Scientist: The target is mevalonate kinase from Methanosarcinales, possibly just one domain of it. The site is mostly loops, bordered by helices and strands, and our binder is a nanobody.

The target sequence is MITTCAAPGKIYLFGEHAVVYGEHAIACAVELRTRVAVKRSNDISISSNIGTTGLDFQMHPYVSSAIQKLGSPDVSIEITSRIPVGSGLGSSAAVTVATLEAINIECGLGYDKTNIAKMAHEIEQTVQGAASPTDTFVSTFGGVVEIPSRKKLDILDCGIVIGNTNKGASPKKNRTTCKTGSPT

The starting nanobody is QVQLVESGGGLVQAGGSLRLSCAASGLTGPFYLMGWFRQAPGKEREFVAAISRGGSTGYADSVKGRFTISRDNSKNTQYLQMNSLKPEDTAVYYCAAATKPGSGGLADLEYWGQGTQVTVSS

Co-folded model of the target and the binder:
Amino acid sequence: MITTCAAPGKIYLFGEHAVVYGEHAIACAVELRTRVAVKRSNDISISSNIGTTGLDFQMHPYVSSAIQKLGSPDVSIEITSRIPVGSGLGSSAAVTVATLEAINIECGLGYDKTNIAKMAHEIEQTVQGAASPTDTFVSTFGGVVEIPSRKKLDILDCGIVIGNTNKGASPKKNRTTCKTGSPT
Amino acid sequence: QVQLVESGGGLVQAGGSLRLSCAASGLTGPFYLMGWFRQAPGKEREFVAAISRGGSTGYADSVKGRFTISRDNSKNTQYLQMNSLKPEDTAVYYCAAATKPGSGGLADLEYWGQGTQVTVSS
């Protein structure tokens, strides 16, 4: 069995700096995605653009932390991401959420999306020292979100262009999606 | 300004060895991640090897067991020992580095060298 989950990045539509001053902000999920494929295995293996490792908190810190958080099951993981690193589009949150959800489904752990978002936030705090729960909430649930309430807002029916990517962003219901299937 | 300079490339016969070096300047502390990528004519750039600040390593399947990456944090230098070279290893080899943790499998490599040619003849 292989479970593949894809999680979106995010942008702030309004008020990114205003959150520091206690004002409201609005964030939404974008189409750019990280995909994580998980299958059961005889040991732990993580494959990405920087090679294959076992559990390794230096080379694959987010994925290794997610595996450990979920009880260190023996899984083989393959990561593919379309989110440009350094873009501010939440690439660490996307890989964290997709990894947690893919393991959750493949191993039948029964966590809901609220559990996944909370665990993803905790992992980001551990790896990078400080993290906004907005990134992991948006990567988990998708949609458009008011800050600080975290209320989901109605889906915007419009396109958003993100500079320098030549890709439009749709604020439609972008959220973590998963597929399962037998390898053939 | 951070600069990466590769050295040690050249021509070698199949089965031979080369050692690549990459020296960094313009940064006072060690990089979080350093690594090597290569690009053969007509192909896309591909991952070869990486090493973290703490010494953990990753390799492409095609080089595992033949190549060894290491680093000297006191000199801000990394090395790629390439043994049992094959004609398929012929490429321009690029040194790369990052100052922040990678996002789970994409290369977050902010800095790149100019490249050094490695040619493996049959």

How do they meet?

Colleague: Every structure and binding effect here comes from computation rather than experiment. Numbering is sequential along each chain, with no antibody scheme. The binder's Leu33 in CDR1 and Ser56 in CDR2 rest on target Met59, and its framework Phe47 covers target Asn49 to Gly51. CDR3 reaches target Val85, Ser91 and Ser92.

Scientist: Each step is compared with the baseline, the best design so far. Does A50S+S52R, in CDR2, help or harm binding?

Colleague: It harms predicted binding badly. The binder's Ala50 grazes target Met59 and its Ser52 lies against target Gln58, but the variant cannot be placed reliably. Arginine may be too large there, though either mutation could be responsible.

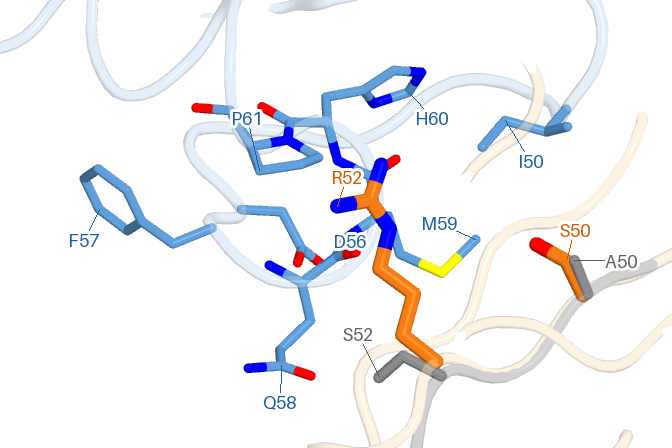
A50S+S52R laid onto the earlier pose near target Gln58 and Met59, with old side chains gray, new ones orange and target residues blue. Only one of the repeated predictions is pictured each time, with dashes for its possible hydrogen bonds; only those that persist from model to model count as bonds in the text.

Scientist: Would swapping the baseline for I51L, also in CDR2, improve our hit?

Colleague: No, it's predicted to be a lateral change. Isoleucine only brushes target Met59, and leucine makes no lasting contact. CDR3 trades some contacts, with no net benefit.

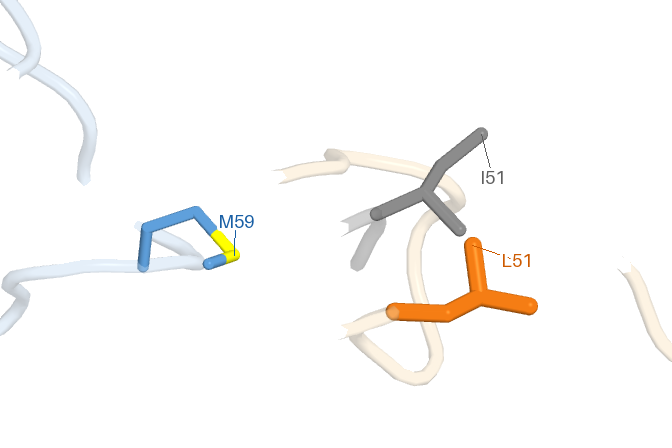
I51L beside target Met59.

Scientist: Would you expect G54F, in the same loop, to bind less well?

Colleague: No, I'd expect comparable binding. The ring leans on target Gln58, which glycine hardly reaches, but a polar side chain probably offers it little hydrophobic reward.

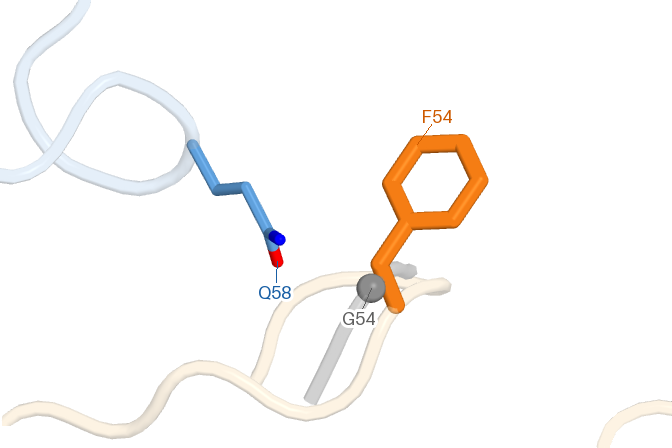
G54F beside target Gln58.

Scientist: Does L106G, in CDR3, help or harm?

Colleague: It helps in the prediction and becomes the baseline. Leucine sits against target Asn49 and Val85, while glycine makes only light contacts. However, the binder's Ser103 and Ala107 gain backbone hydrogen bonds to target Ser92 and Asn49, respectively. Removing the side chain probably lets the loop settle closer.

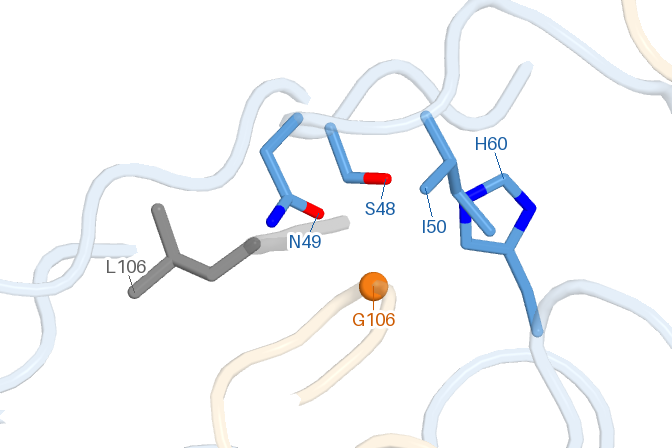
L106G near target Asn49 and Ile50, with the old binder laid onto the new pose.

Scientist: Would P101I+D108A, both in CDR3, be an improvement?

Colleague: No, a major predicted setback. The binder's Pro101 contacts target Val127 and its Asp108 contacts target Val85, whereas the variant finds no dependable position. Losing proline's rigidity or aspartate's charge might unsettle the loop.

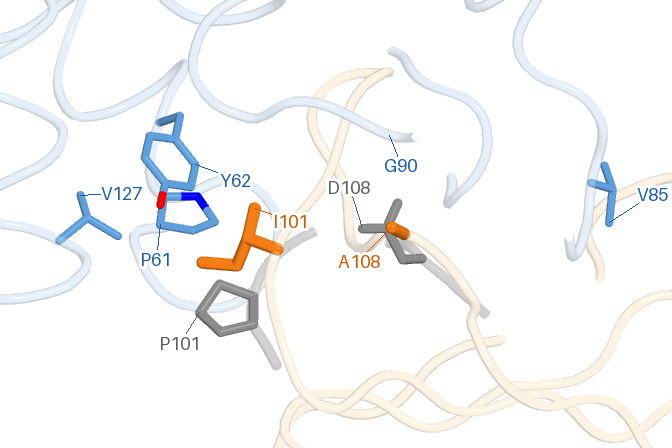
P101I+D108A near target Val85 and Val127.

Scientist: Should G106S, in CDR3, bind less well than the baseline?

Colleague: Yes, weaker binding is predicted. Serine hydrogen-bonds to target Asn49, but the binder's Ala107 loses its backbone bond to that residue, and its Leu33 leaves target Ile50. Glycine beats both leucine and serine, suggesting that this position needs room or flexibility.

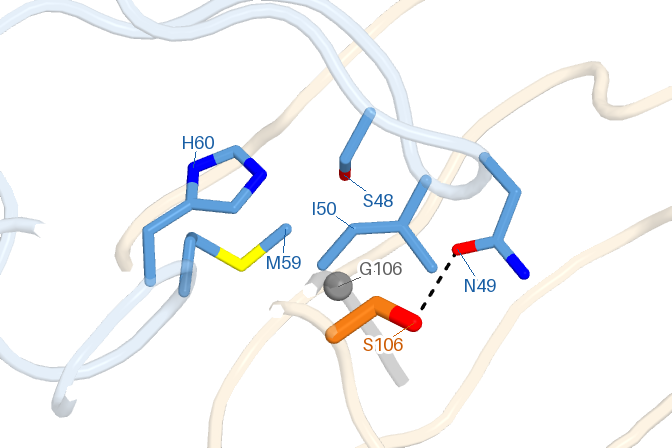
G106S near target Asn49 and Ile50.

Scientist: Is Y59K+G102P, spanning CDR2 and CDR3, helpful or harmful?

Colleague: Neither, really, by prediction. Binder position 59 is marginal with either residue. Glycine at 102 just reaches target Tyr62, while proline nestles against target Ile50, Met59 and Pro61. Lost hydrogen bonds to target Asn49, Gln58 and Ser92 may cancel that gain. The baseline stays.

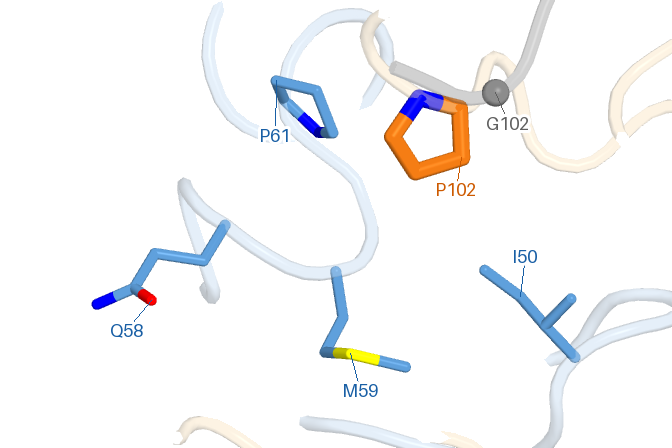
G102P near target Ile50, Met59 and Pro61.

Scientist: Would G102P+A107D, both in CDR3, improve our hit?

Colleague: Yes, a predicted improvement, and we carry both forward. The pose shifts, with proline on the same hydrophobic patch. Where alanine touches target Ile50 and bonds through its backbone to Asn49, aspartate hydrogen-bonds to target Ser91. The contrast with the previous step hints that aspartate matters, but that variant also carries Y59K.

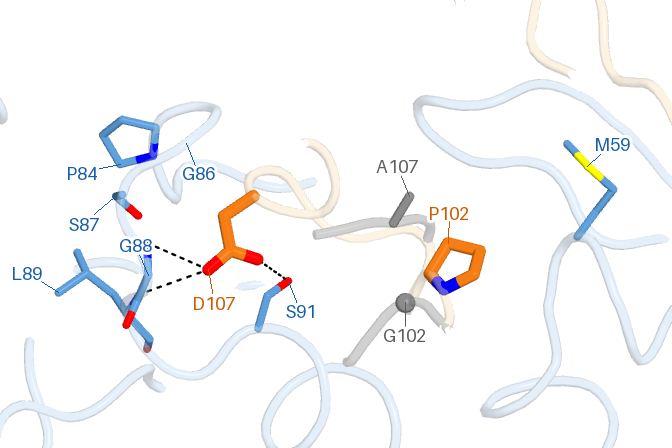
G102P+A107D near target Met59 and Ser91, with the old binder laid onto the new pose.

Scientist: Is A50F+P102I, in CDR2 and CDR3, predicted to bind less well?

Colleague: Yes, much weaker binding is predicted. Phenylalanine reaches target Ile50 and Met59 more fully than alanine, but isoleucine only skims proline's patch. The binder's Leu33 and Ser56 also lose target Met59. Added bulk may disrupt a close fit.

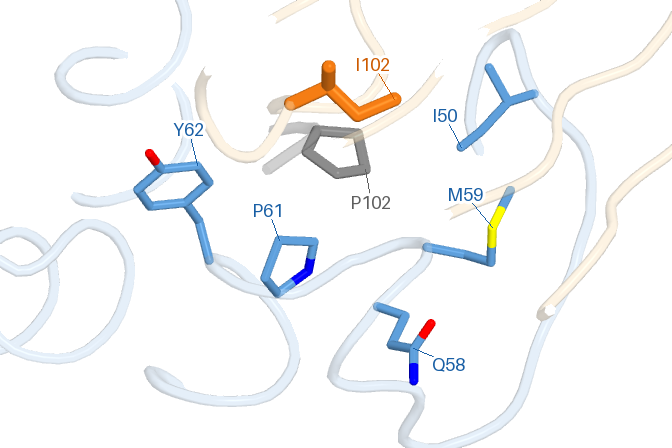
P102I near target Ile50, Met59 and Pro61.

Scientist: Does P102E+S103D, in CDR3, help or harm?

Colleague: It's predicted to harm. Glutamate leaves proline's patch for target Val85 and Ser91. Serine at binder position 103 bonds to target Ser91, while aspartate bonds to the backbone of target Tyr62 and Val63. The binder's Asp107 loses its bond to target Ser91. The new bonds may not repay burying two charges.

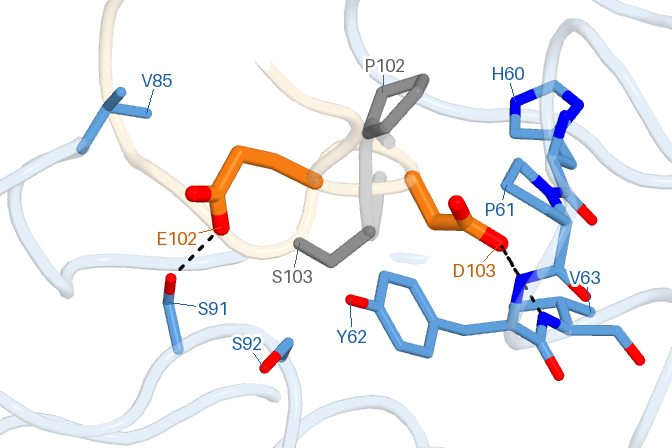
P102E+S103D near target Tyr62, Val63, Val85 and Ser91.

Scientist: Would S103M+G104T, in CDR3, be a better baseline?

Colleague: No, it's a large computed setback. Methionine lies along target Gly90 to Ser92, and threonine presses on target Ile79 and Val95, closer than glycine comes. Yet binder positions 103 and 107 both lose their hydrogen bonds to target Ser91. The larger residues may crowd the loop.

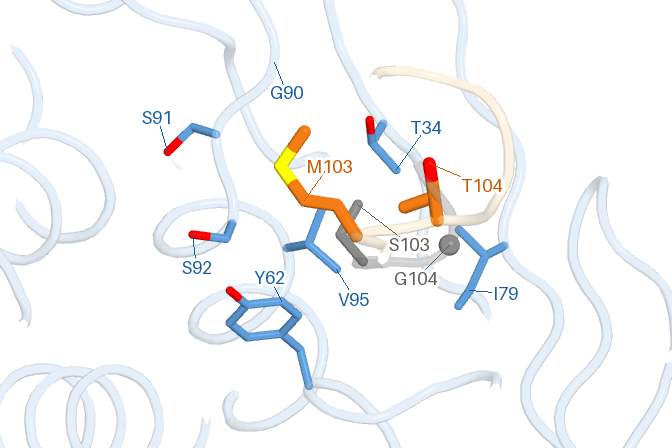
S103M+G104T near target Ile79, Ser91, Ser92 and Val95.

Scientist: Should Y32R+P102D, in CDR1 and CDR3, bind less well?

Colleague: Yes, far weaker binding is predicted. Tyrosine and arginine both make only glancing contacts. Aspartate loses proline's close fit with target Ile50, Met59 and Pro61, a greasy surface that probably suits a charge poorly.

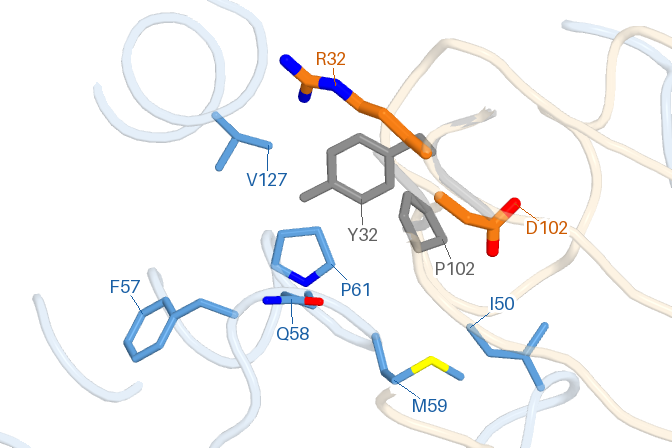
Y32R+P102D near target Ile50, Met59, Pro61 and Val127.

Scientist: Does S103T+G105L, in CDR3, help or harm?

Colleague: It helps in the model, and both join the baseline. Threonine gives up serine's bond to target Ser91 and rests on target Tyr62 and Ser92. Leucine keeps glycine's backbone bond to target Asn49 and adds contact with Val95. The binder's Asp107 exchanges its bond to target Ser91 for a backbone bond to Gly88. Hydrophobic burial plausibly contributes, though neither mutation is isolated.

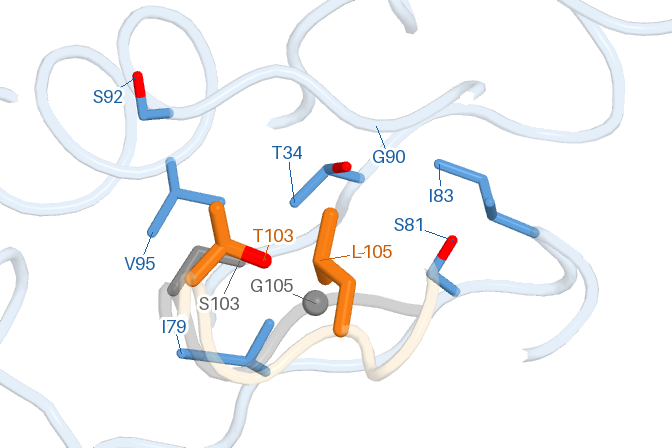
S103T+G105L near target Ile83, Ser92 and Val95.

Scientist: Would Y32L+L109F, in CDR1 and CDR3, improve our hit?

Colleague: Yes, a predicted improvement, so we keep both. Their own contacts don't explain it: leucine loses tyrosine's faint contacts, and position 109 goes from grazing target Val85 and Gly86 to grazing Ile50. The effect may be indirect, as the binder's Leu105 now also meets target Ile83 and Gly90.

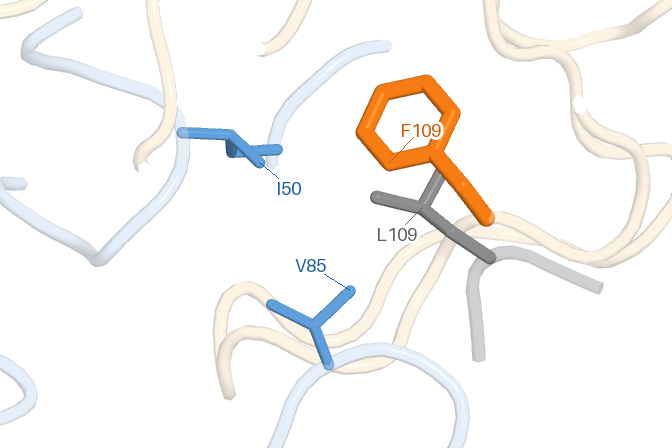
L109F near target Ile50 and Val85.

Scientist: Would you expect D107E+F109M, in CDR3, to bind less well?

Colleague: Yes, its predicted binding is weaker. Aspartate hydrogen-bonds to the backbone of target Gly88, Leu89 and Gly90, whereas glutamate merely rests on target Val85. Methionine loses phenylalanine's light contact. Backbone NH groups in a glycine-rich loop can cradle a carboxylate, and glutamate may be too long to fit.

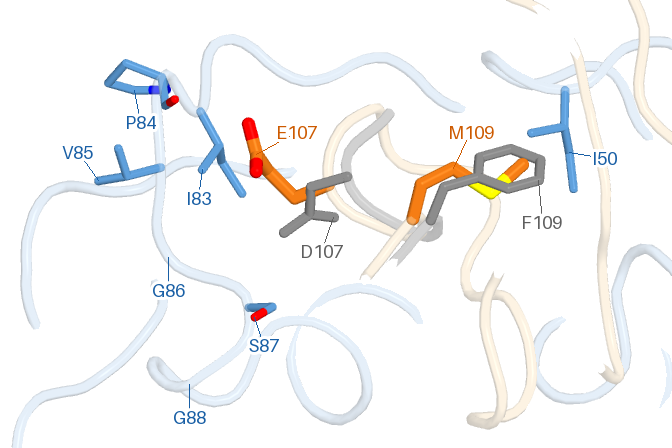
D107E+F109M near target Ile50 and the Ile83 to Gly88 loop.

Scientist: Is P101M+L105K, in CDR3, helpful or harmful?

Colleague: Harmful, the prediction says. Methionine keeps proline's contacts with target Tyr62 and Val127 and adds Pro61. Lysine hydrogen-bonds to target Thr34 and Ser91, but gives up leucine's contacts with target Ile83, Gly90 and Val95. That largely nonpolar pocket probably prefers an uncharged occupant.

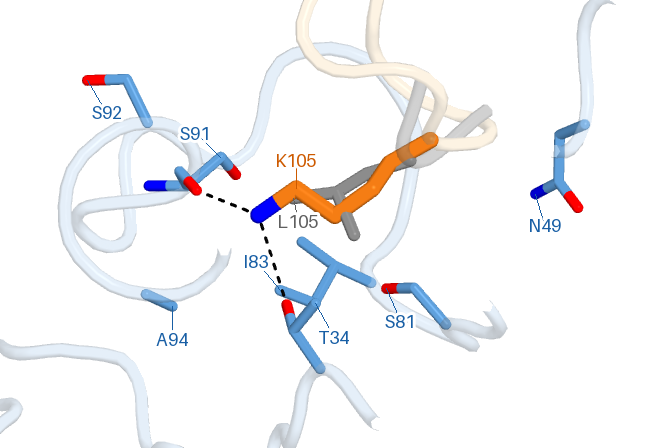
L105K near target Thr34, Ile83 and Ser91.

Scientist: Would G54N+G104V, in CDR2 and CDR3, be an improvement?

Colleague: No, a severe predicted setback. Asparagine touches target Gln58 without glycine's backbone bond. Valine meets target Ser48 and Val95, but binder positions 104 and 105 lose their backbone bonds to target Asn49. Both variants with a branched residue at 104 fare poorly, suggesting a need for glycine, though each carries another mutation.

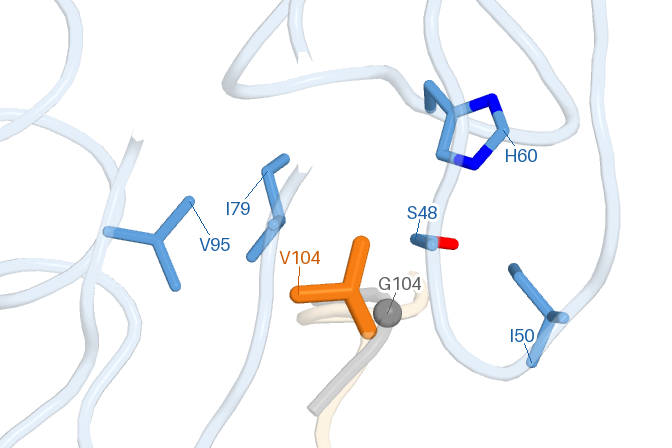
G104V near target Ser48 and Val95.

Scientist: Should I51V+S56R, in CDR2, bind less well?

Colleague: No, comparable binding is expected, and the baseline stays. Valine loses isoleucine's slight touch on target Met59. Arginine trades serine's hydrogen bond to target Asp56 for contact along target Asp56, Gln58 and Met59, with no salt bridge evident.

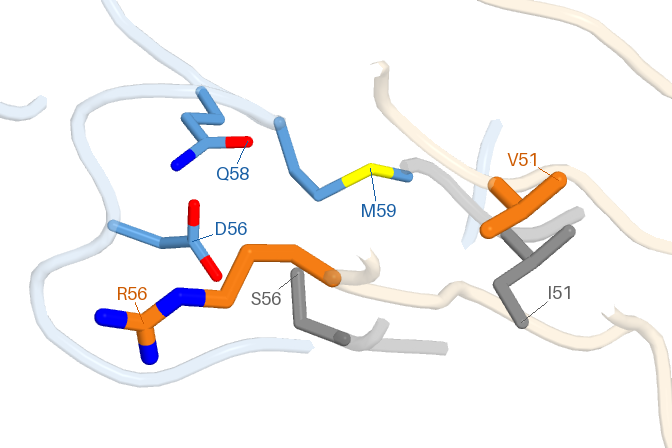
I51V+S56R near target Asp56, Gln58 and Met59.

Scientist: Which design is best overall?

Colleague: The one carrying Y32L+G102P+S103T+G105L+L106G+A107D+L109F. It is predicted to bind far better than the start, with a confidently modelled interface.

Its sequence is QVQLVESGGGLVQAGGSLRLSCAASGLTGPFLLMGWFRQAPGKEREFVAAISRGGSTGYADSVKGRFTISRDNSKNTQYLQMNSLKPEDTAVYYCAAATKPPTGLGDDFEYWGQGTQVTVSS

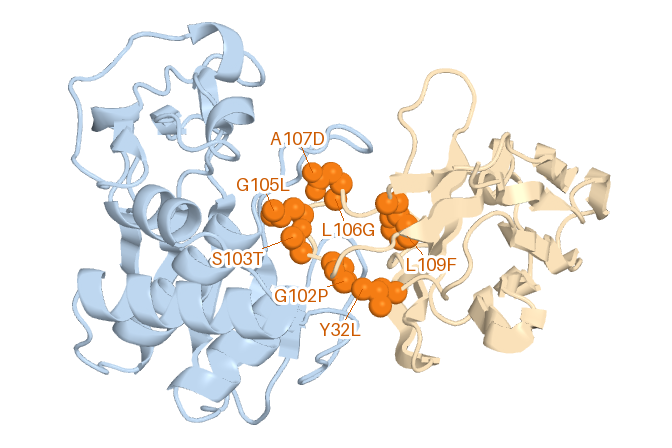
The final complex, with the target pale blue, the binder pale orange and side chains that differ from the start as orange spheres.

Scientist: So what does this target want from a binder?

Colleague: The predictions favor a closely fitted CDR3, although paired mutations leave individual credit uncertain. They favor prolines at binder positions 101 and 102, against target Tyr62 and Val127 and the Ile50, Met59 and Pro61 patch, followed by a small residue such as threonine. Glycine suits 104, where the backbone bonds to target Asn49, and also 106. Leucine at 105 fills the pocket by target Ile83 and Val95, and aspartate at 107 bonds to the target's Gly88 to Gly90 backbone.

Around that core, the binder's Leu33, Ser52, Gly54 and Ser56 hold target Asp56, Gln58 and Met59. Its framework Phe47 and Trp112 cover target Ile50 and Val85, and its Glu44 forms a salt bridge with target Arg82. Binder positions 51 and 56 appear tolerant.

The predictions argue against charges at binder positions 102 and 105, side chains at 104 and 106, a longer acid at 107, and probably bulk at 50 or 52. Extra contacts seldom pay when they displace backbone hydrogen bonds.